# A helical minibinder against NifX

The starting design is an 88-residue helical minibinder set against the nitrogen fixation protein NifX from Kyrpidia spormannii. All structures and binding effects here are model predictions, and experiments might show something different.

Target sequence: MKVAFATEDGVTVNCHFGHAQSFDIYEIGTEGSRFLERRMIEDGEEEVQRIDGRIEAIRDCAILYVNAIGAAAAARVTRARIHPVKVREGEPLVSILADMHRVLTHNPPPWLRKILMSEAGAANSSGP

Starting design: MVEEIKEKILEFYREVEKKFGKDIDKAAAYFFELYQEGKLPFQKDMLNVSPEEAEKVIEELEEIVDDPIFIDRIKRMFFMAFIKKARQ

This is the structural model for those sequences.
């Protein structure tokens, strides 16, 4: 499962979705988490282009952690089947990842297990 | 618990559908605004639902609601609720 973080320092969630110049991408499963890459954002001139550009950068992610996101942007992110989560400014990435891993390893429901197995079995799986 | 939370979710889904019709962007924005403020009618109930109960809720919702984006949001909200419960 891929997770995106709106972070400038790579340590805490501290960016508004619409202003983030990059996203840090992690992969998480039952084995733990690992940093994949930092994806840089190419801004357009229009608000819609900025939102769409950010969505394209994270299209393969299941969850997006931000300090803030506007309702219009959240609606578009949700339509892309990405779950936006607002967290407090300064929330540590490692704390979020540890909490997610604990849930994934403590008898997760079958639909959550299917997501994990799909990612482990197929690198380019398309989910519904 | 399963029946009660399922009915709250369905009632909310029908209310949003009636209120916004085909305007899926407005419906999604409304849902997100309530979610981030903790104001969804079923939101606190999710904290008291076990993984097994959540699975049953999702299975039953999938039989009634033909909206995979909505179902995905409910699944991921349960995941977030499990994370929050685990911190307690």
């Amino acid at each position: 499962m891929k997770v995106a973080f709106a972070t400038e320092d790579g340590v805490t969630v501290n960016c508004h979705f619409g202003h983030a110049q990059s996203f840090d991408i992690y992969e998480i499963g039952t084995e733990g988490s690992r940093f994949l890459e930092r994806r840089m954002i190419e801004d357009g001139e229009e608000e819609v282009q900025r939102i769409d550009g950010r969505i394209e950068a994270i299209r393969d992610c299941a969850i997006l952690y931000v300090n803030a996101i506007g309702a219009a942007a959240a609606a578009r992110v949700t339509r892309a089947r990405i779950h936006p989560v607002k967290v407090r400014e300064g929330e540590p990435l490692v704390s979020i990842l540890a909490d997610m891993h604990r849930v994934l390893t403590h008898n997760p429901p079958p639909w959550l297990r299917k997501i994990l197995m799909s990612e482990a079995g197929a690198a380019n799986s398309s989910g519904p | 618990m399963v029946e009660e939370i399922k009915e709250k979710i369905l009632e909310f889904y029908r209310e949003v559908e009636k209120k916004f019709g085909k305007d899926i962007d407005k419906a999604a924005a409304y849902f997100f605004e309530l979610y981030q403020e903790g104001k969804l009618p079923f939101q606190k109930d999710m904290l008291n639902v076990s993984p097994e109960e959540a699975e049953k809720v999702i299975e039953e919702l999938e039989e009634i609601v033909d909206d995979p984006i909505f179902i995905d949001r409910i699944k991921r909200m349960f995941f977030m609720a499990f994370i929050k419960k685990a911190r307690q």

Binder helix 2 lies along the target helix running through A71, A75 and R79. Binder helix 5 crosses the target's strands at I63, H83 and V85 and reaches the helix bearing M100 and V103, while helix 4 meets target P110 and W111. Each variant is built on the template, the best design so far, and compared with it.

## The flanks of the interface

The first variant combines E55F and R73P. Binder E55 rests against target P110, and binder R73 against target T78. The modelled interface deteriorates sharply, and the starting design remains the template. No reliable binding arrangement emerges. Proline lacks the backbone NH that a helix needs, so distortion of helix 5 is a likely cause, though F55 may contribute.

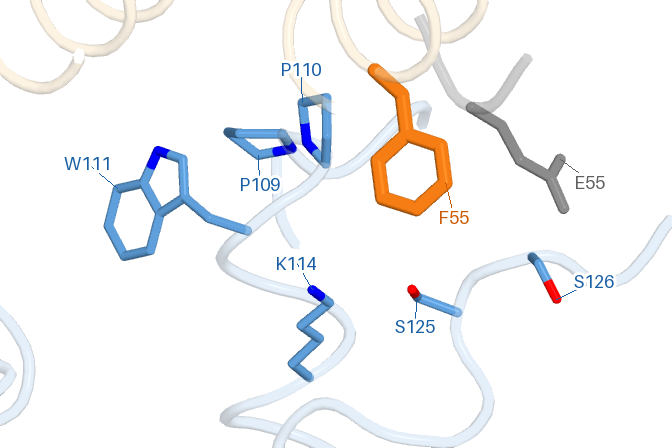
E55F near target P110 and W111, with the old side chain in gray, the new one in orange and target residues in blue. Throughout, dashed lines are the polar contacts of just the one model drawn; the text follows the consensus of the predictions, so the two can differ.

R73E and R87K come next. Binder R73 lies against target T78, while binder R87 forms salt bridges with target E91 and D99. The modelled interface improves, and both mutations enter the template. E73 keeps the T78 contact and hydrogen-bonds to target H83, which loses its bond to binder Y35. K87 pairs with D99 alone. These exchanges do not reveal which mutation helps.

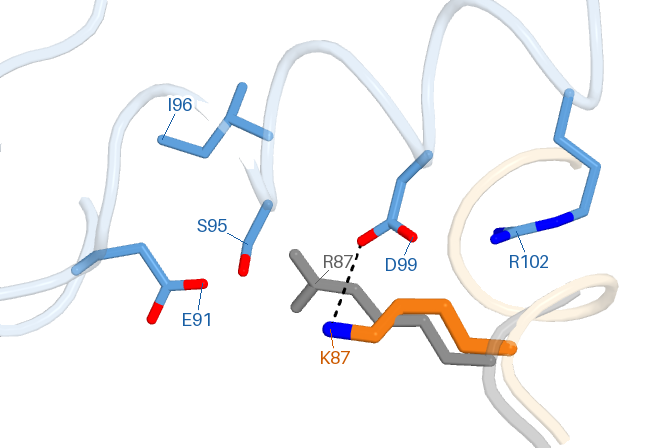
R87K beside target E91, D99 and R102.

Another variant carries A28R, Q36H and F78Q. Binder A28 sits on target A75, Q36 grazes target K86, and F78 packs against target W111. Here the modelled interface deteriorates, so none is kept. R28 extends to target T78, H36 settles against K86, and Q78 hydrogen-bonds to W111, but binder I24 leaves target R79. Giving up aromatic packing on the tryptophan may cost more than the hydrogen bond returns, although the three effects cannot be separated.

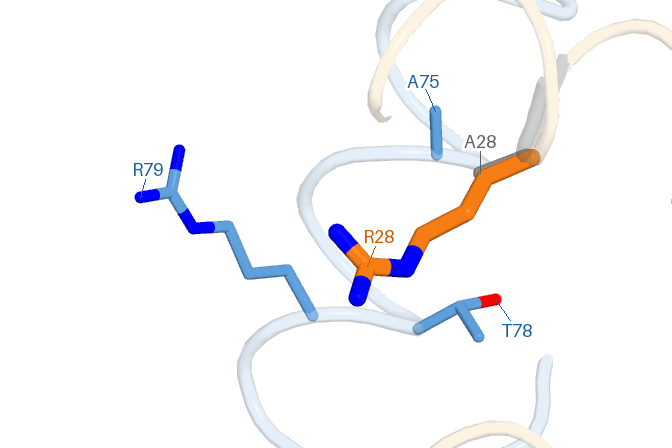
A28R facing target A75, T78 and R79.

F32V and K75M alter two binder residues: F32, which covers target I69, A74 and P84, and K75, which lies along target W111. The result is a large deterioration of the modelled interface. M75 keeps W111 and adds target I115, but V32 touches only target A74 and T78, and binder A29 and E33 lose target A71. Valine is probably too small to replace the ring and hold helix 2 in place.

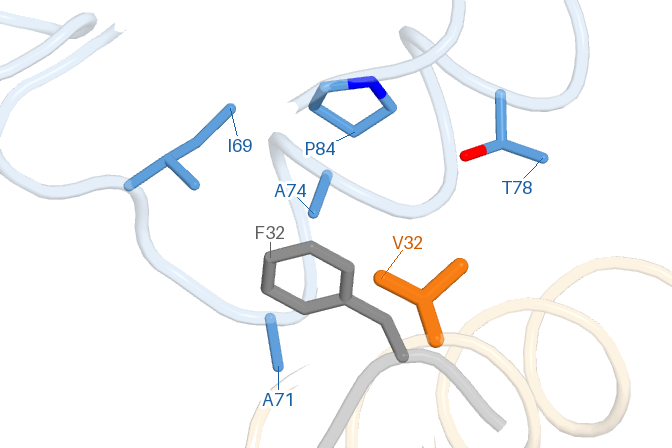
F32V among target I69, A74, T78 and P84.

## The strand surface and nearby positions

R76M replaces a binder arginine that hydrogen-bonds to the backbone of target A62 and R81 and leans on target H83. With this single mutation the modelled interface improves, and M76 joins the template. Methionine gives up the hydrogen bonds, keeps H83 and packs on target I63, as binder M80 now does too. This partly nonpolar surface seems to suit a flexible hydrophobic side chain better than a charge that is costly to bury.

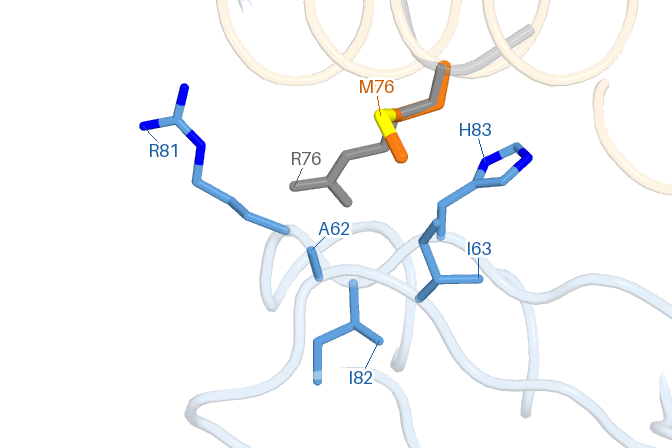
R76M next to target A62, I63, R81 and H83.

M76I then puts isoleucine in place of the methionine touching target I63 and H83. The modelled interface deteriorates markedly, and methionine stays. I76 holds only H83, and binder M80 loses its own contact with that histidine. Hydrophobicity alone is evidently not enough: isoleucine is shorter and branches at the beta carbon, which may fit poorly between helix and strands.

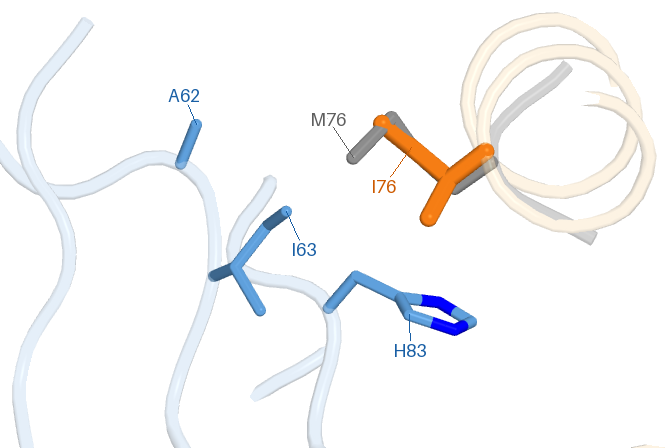
M76I against target A62, I63 and H83.

F31R changes a helix 2 residue that has no stable contact with the target. The modelled interface is essentially unchanged, and the mutation is not adopted. R31 makes no lasting contact either, which probably explains the tolerance. Elsewhere, binder F82 picks up target V103 and binder E73 loses its hydrogen bond to target H83, with no evident net effect.

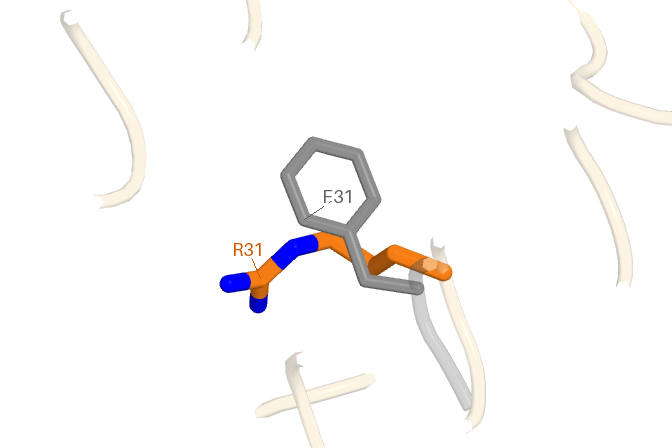
F31R, with no target residue close enough to be drawn.

In the F79L variant, leucine replaces a binder ring enclosed by target M1, I63, M100, V103, L104, P109 and L112. The modelled interface deteriorates, so the template keeps F79. Leucine reaches only L112, and neighbouring binder M80 loses target I63 and H83. The smaller side chain most likely leaves this hydrophobic pocket underfilled.

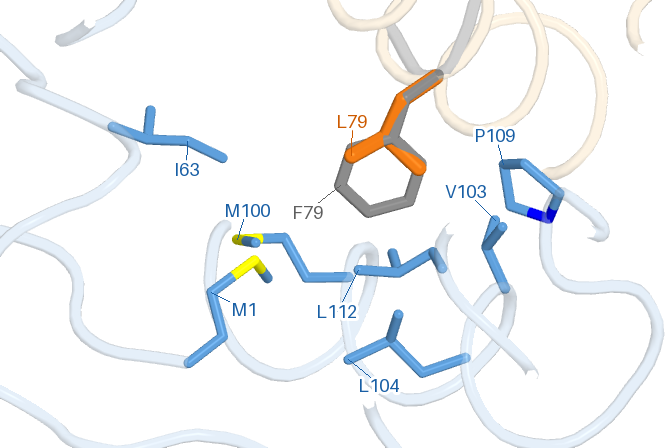
F79L in the pocket lined by target I63, M100, V103, L104 and L112.

## Around target T78, H83 and P84

F32W, E73A and F82Y are made together. Binder F32 covers target I69, A74 and P84, E73 contacts target T78 and H83, and F82 rests on target P109. The modelled interface deteriorates, and all three are dropped. W32 retains A74 and P84 but misses I69, A73 only brushes H83, and Y82 stays on P109. Tryptophan may be the wrong shape for this patch, but trimming position 73 could also matter.

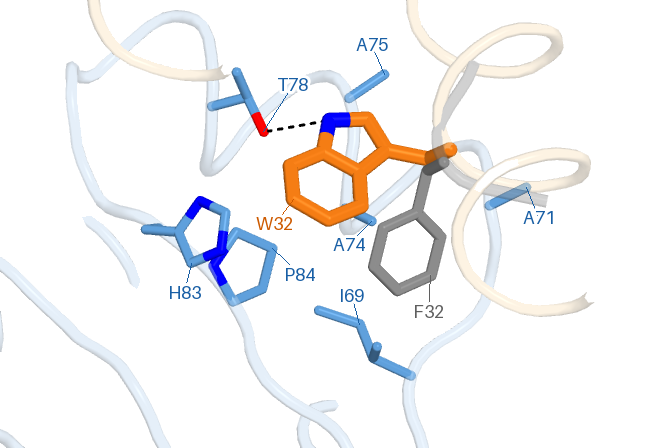
F32W near target I69, A74 and P84.

D72N with E73R removes two acidic binder residues: D72, salt-bridged to target R81, and E73, which touches target T78 and hydrogen-bonds to H83. The modelled interface holds about level, and the template stands. N72 hardly reaches R81, R73 keeps only T78, and binder F79 and M80 shed some packing. Neither polar link appears essential, which also cautions against crediting the earlier gain to E73's hydrogen bond.

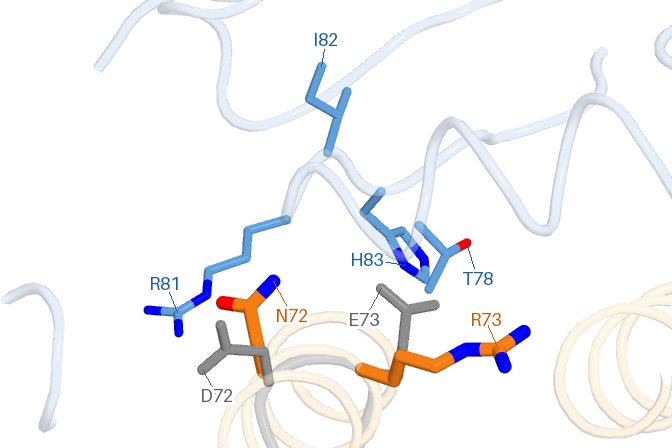
E73R and D72N beside target T78, R81 and H83.

The pair F32R and F82S replaces the binder ring on target I69, A74 and P84 and the one on target P109. A deterioration of the modelled interface follows, and neither is kept. R32 lies on A74 and P84 and hydrogen-bonds to the P84 backbone, but does not touch I69. S82 merely skims target V103. The new bond probably cannot repay the nonpolar packing lost at the two sites.

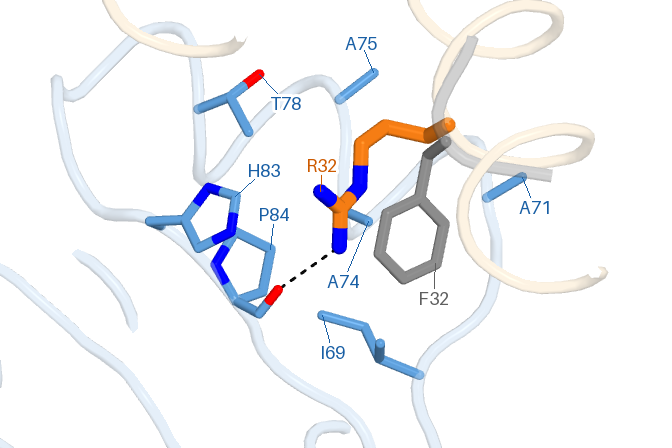
F32R facing target I69, A74 and P84.

F32L is then combined with F79A, changing binder F32 on target I69, A74 and P84 and binder F79 in the pocket around target M100 and L104. The modelled interface deteriorates severely. L32 retains only A74, and A79 touches target W111 while leaving the pocket vacant. Since F79L alone is harmful, the emptied pocket is a likely contributor, with the lost ring at 32 perhaps adding to it.

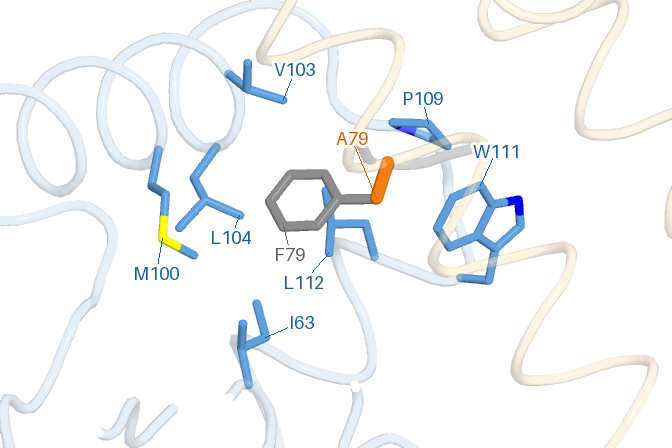
F79A near target M100, V103, L104 and W111.

E55Y and E73P replace the binder glutamates lying on target P110 and on target T78 and H83, respectively. The modelled interface deteriorates steeply, leaving the template as it was. Y55 still meets P110 and P73 still meets T78, but the H83 hydrogen bond goes, and binder M80 loses target I63 and H83. Proline may again be distorting helix 5, although both proline variants also place an aromatic residue at 55.

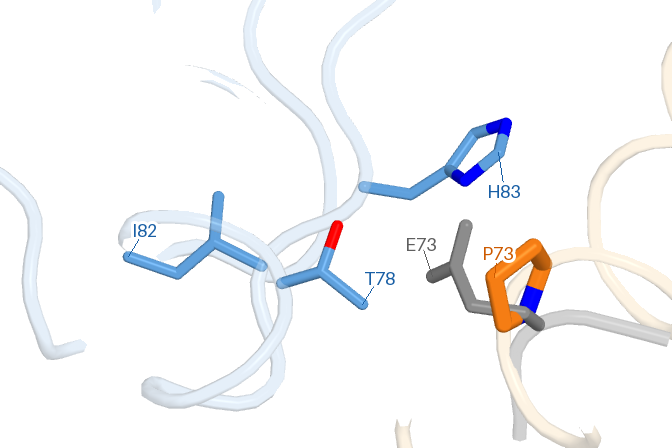
E73P beside target T78, I82 and H83.

## The outer surface and the rim

E11K reverses a charge on binder helix 1, at a position without sustained target contact. The modelled interface stays much the same, and E11 is retained. The lysine also stays clear of the target, so its charge presumably has little to act on.

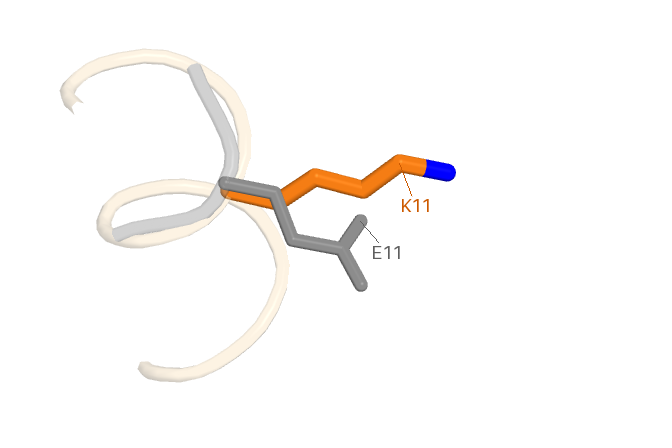
E11K, with no target residue near enough to show.

F20Y adds a hydroxyl to another helix 1 residue that does not engage the target. No appreciable change appears in the modelled interface, and the template keeps F20. Y20 finds no target partner, as might be expected of a conservative mutation away from the binding face.

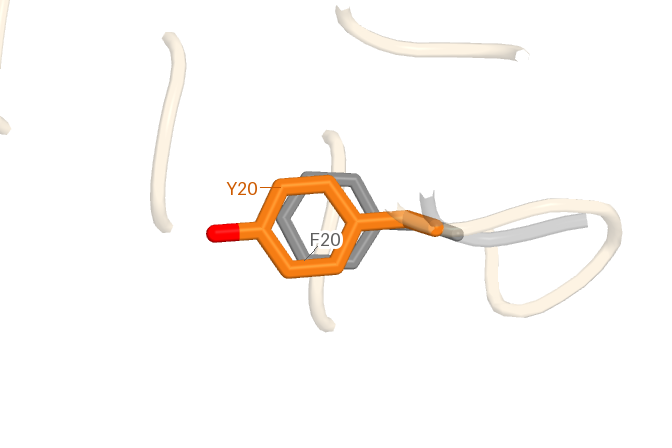
F20Y, with no target residue within drawing range.

A28I, F31R and I64K form the next variant. Binder A28 touches target A75, while F31 and I64 have no regular target contact. The modelled interface improves, and all three pass into the template. I28 spreads across target A75, T78 and R79, whereas R31 and K64 remain out of contact. Binder E73 loses its hydrogen bond to target H83, and M80 its packing there. Fuller packing by I28 is the likeliest explanation, as F31R alone is neutral, but an indirect effect of K64 remains possible.

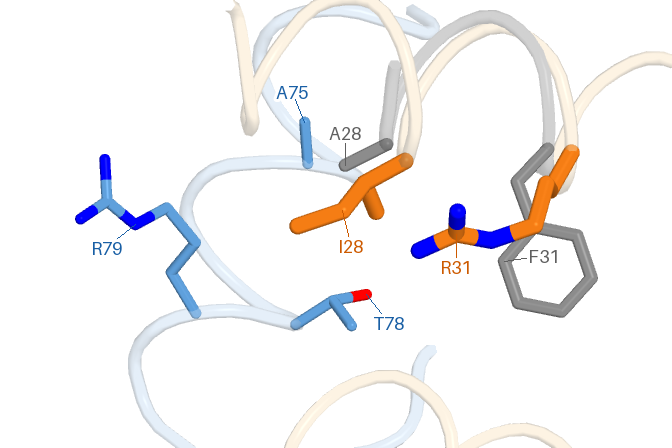
A28I and F31R, shown with target A75, T78 and R79.

A29L, I69Q and M76I are introduced at once. Binder A29 sits on target A71, binder I69 spans target T78, R79 and R81, and M76 contacts target I63 and H83. The modelled interface deteriorates greatly, and the variant is discarded. L29 stays on A71, while Q69 keeps only T78. I76 touches both I63 and H83 this time, so lost reach cannot fully explain its poor record. M76I alone causes a large drop and could account for this one, perhaps compounded by Q69.

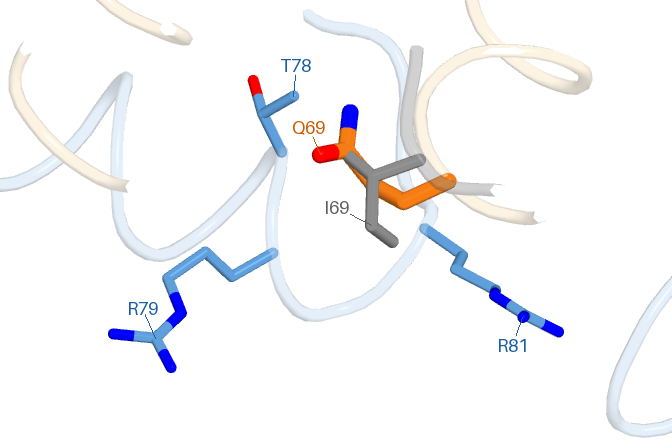
Binder I69Q against target T78, R79 and R81.

D72M and M76F replace the binder aspartate paired with target R81 and the methionine on target I63 and H83. The modelled interface is about as good as before, and the template is unchanged. M72 trades the salt bridge for packing on target T78 and R81, and F76 keeps both of methionine's partners. Position 76 seems to accept a larger residue without beta branching, though the two mutations could be offsetting each other.

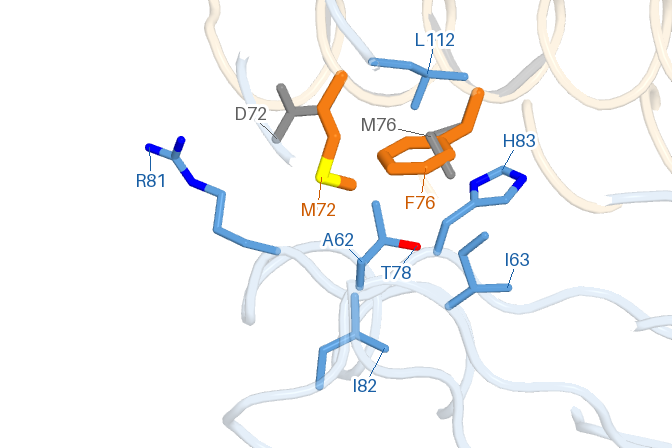
M76F and D72M near target I63, T78, R81 and H83.

K87L removes the charge from a binder residue that both packs against target D99 and forms a salt bridge with it. The modelled interface shows little difference, so K87 stays. L87 preserves the packing, suggesting that the ion pair adds little at this edge.

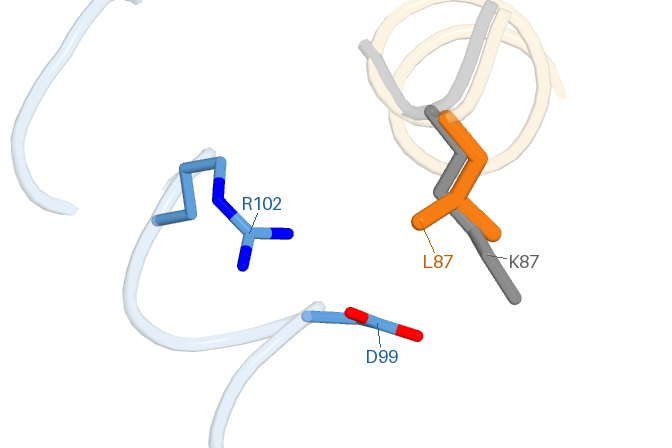
K87L beside target D99 and R102.

## The best design and what the target favors

The best design carries A28I, F31R, I64K, R73E, R76M and R87K. Its modelled interface is greatly improved over the start and is predicted with confidence.

Final sequence: MVEEIKEKILEFYREVEKKFGKDIDKAIAYRFELYQEGKLPFQKDMLNVSPEEAEKVIEELEEKVDDPIFIDEIKMMFFMAFIKKAKQ

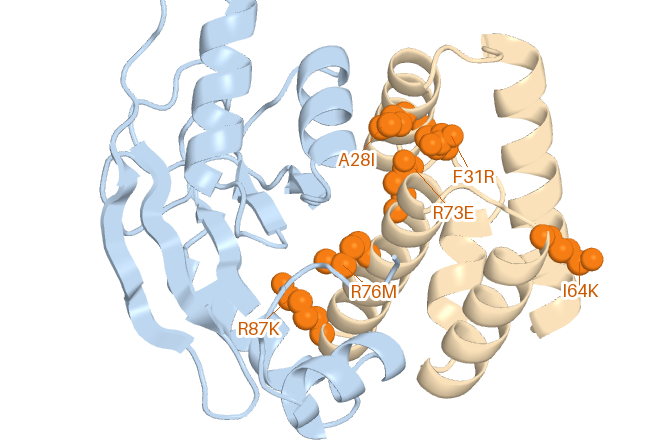
The whole final complex, with the target in pale blue, the binder in pale orange and side chains that differ from the start as orange spheres.

The predictions favor well-fitted hydrophobic packing. Binder position 79 wants phenylalanine to fill the pocket around target I63, M100, V103, L104 and L112, and even leucine falls short. Position 76 favors methionine against target I63 and H83, with phenylalanine apparently tolerated. On helix 2, F32 is best kept: every replacement loses target I69 and belongs to a poorer variant, though none is tested alone. Isoleucine at 28 appears to suit target A75, T78 and R79. Binder I69, F78 and F82 are also worth preserving, on weaker evidence from combined mutations.

The polar links from binder positions 72, 73 and 87 look replaceable, and positions 11, 20 and 31 tolerate the changes tried. The predictions argue against shrinking F79, placing isoleucine or arginine at 76, and trading aromatic packing for a hydrogen bond. Proline at 73 is also best avoided, although its effect is never separated from that of an aromatic residue at 55.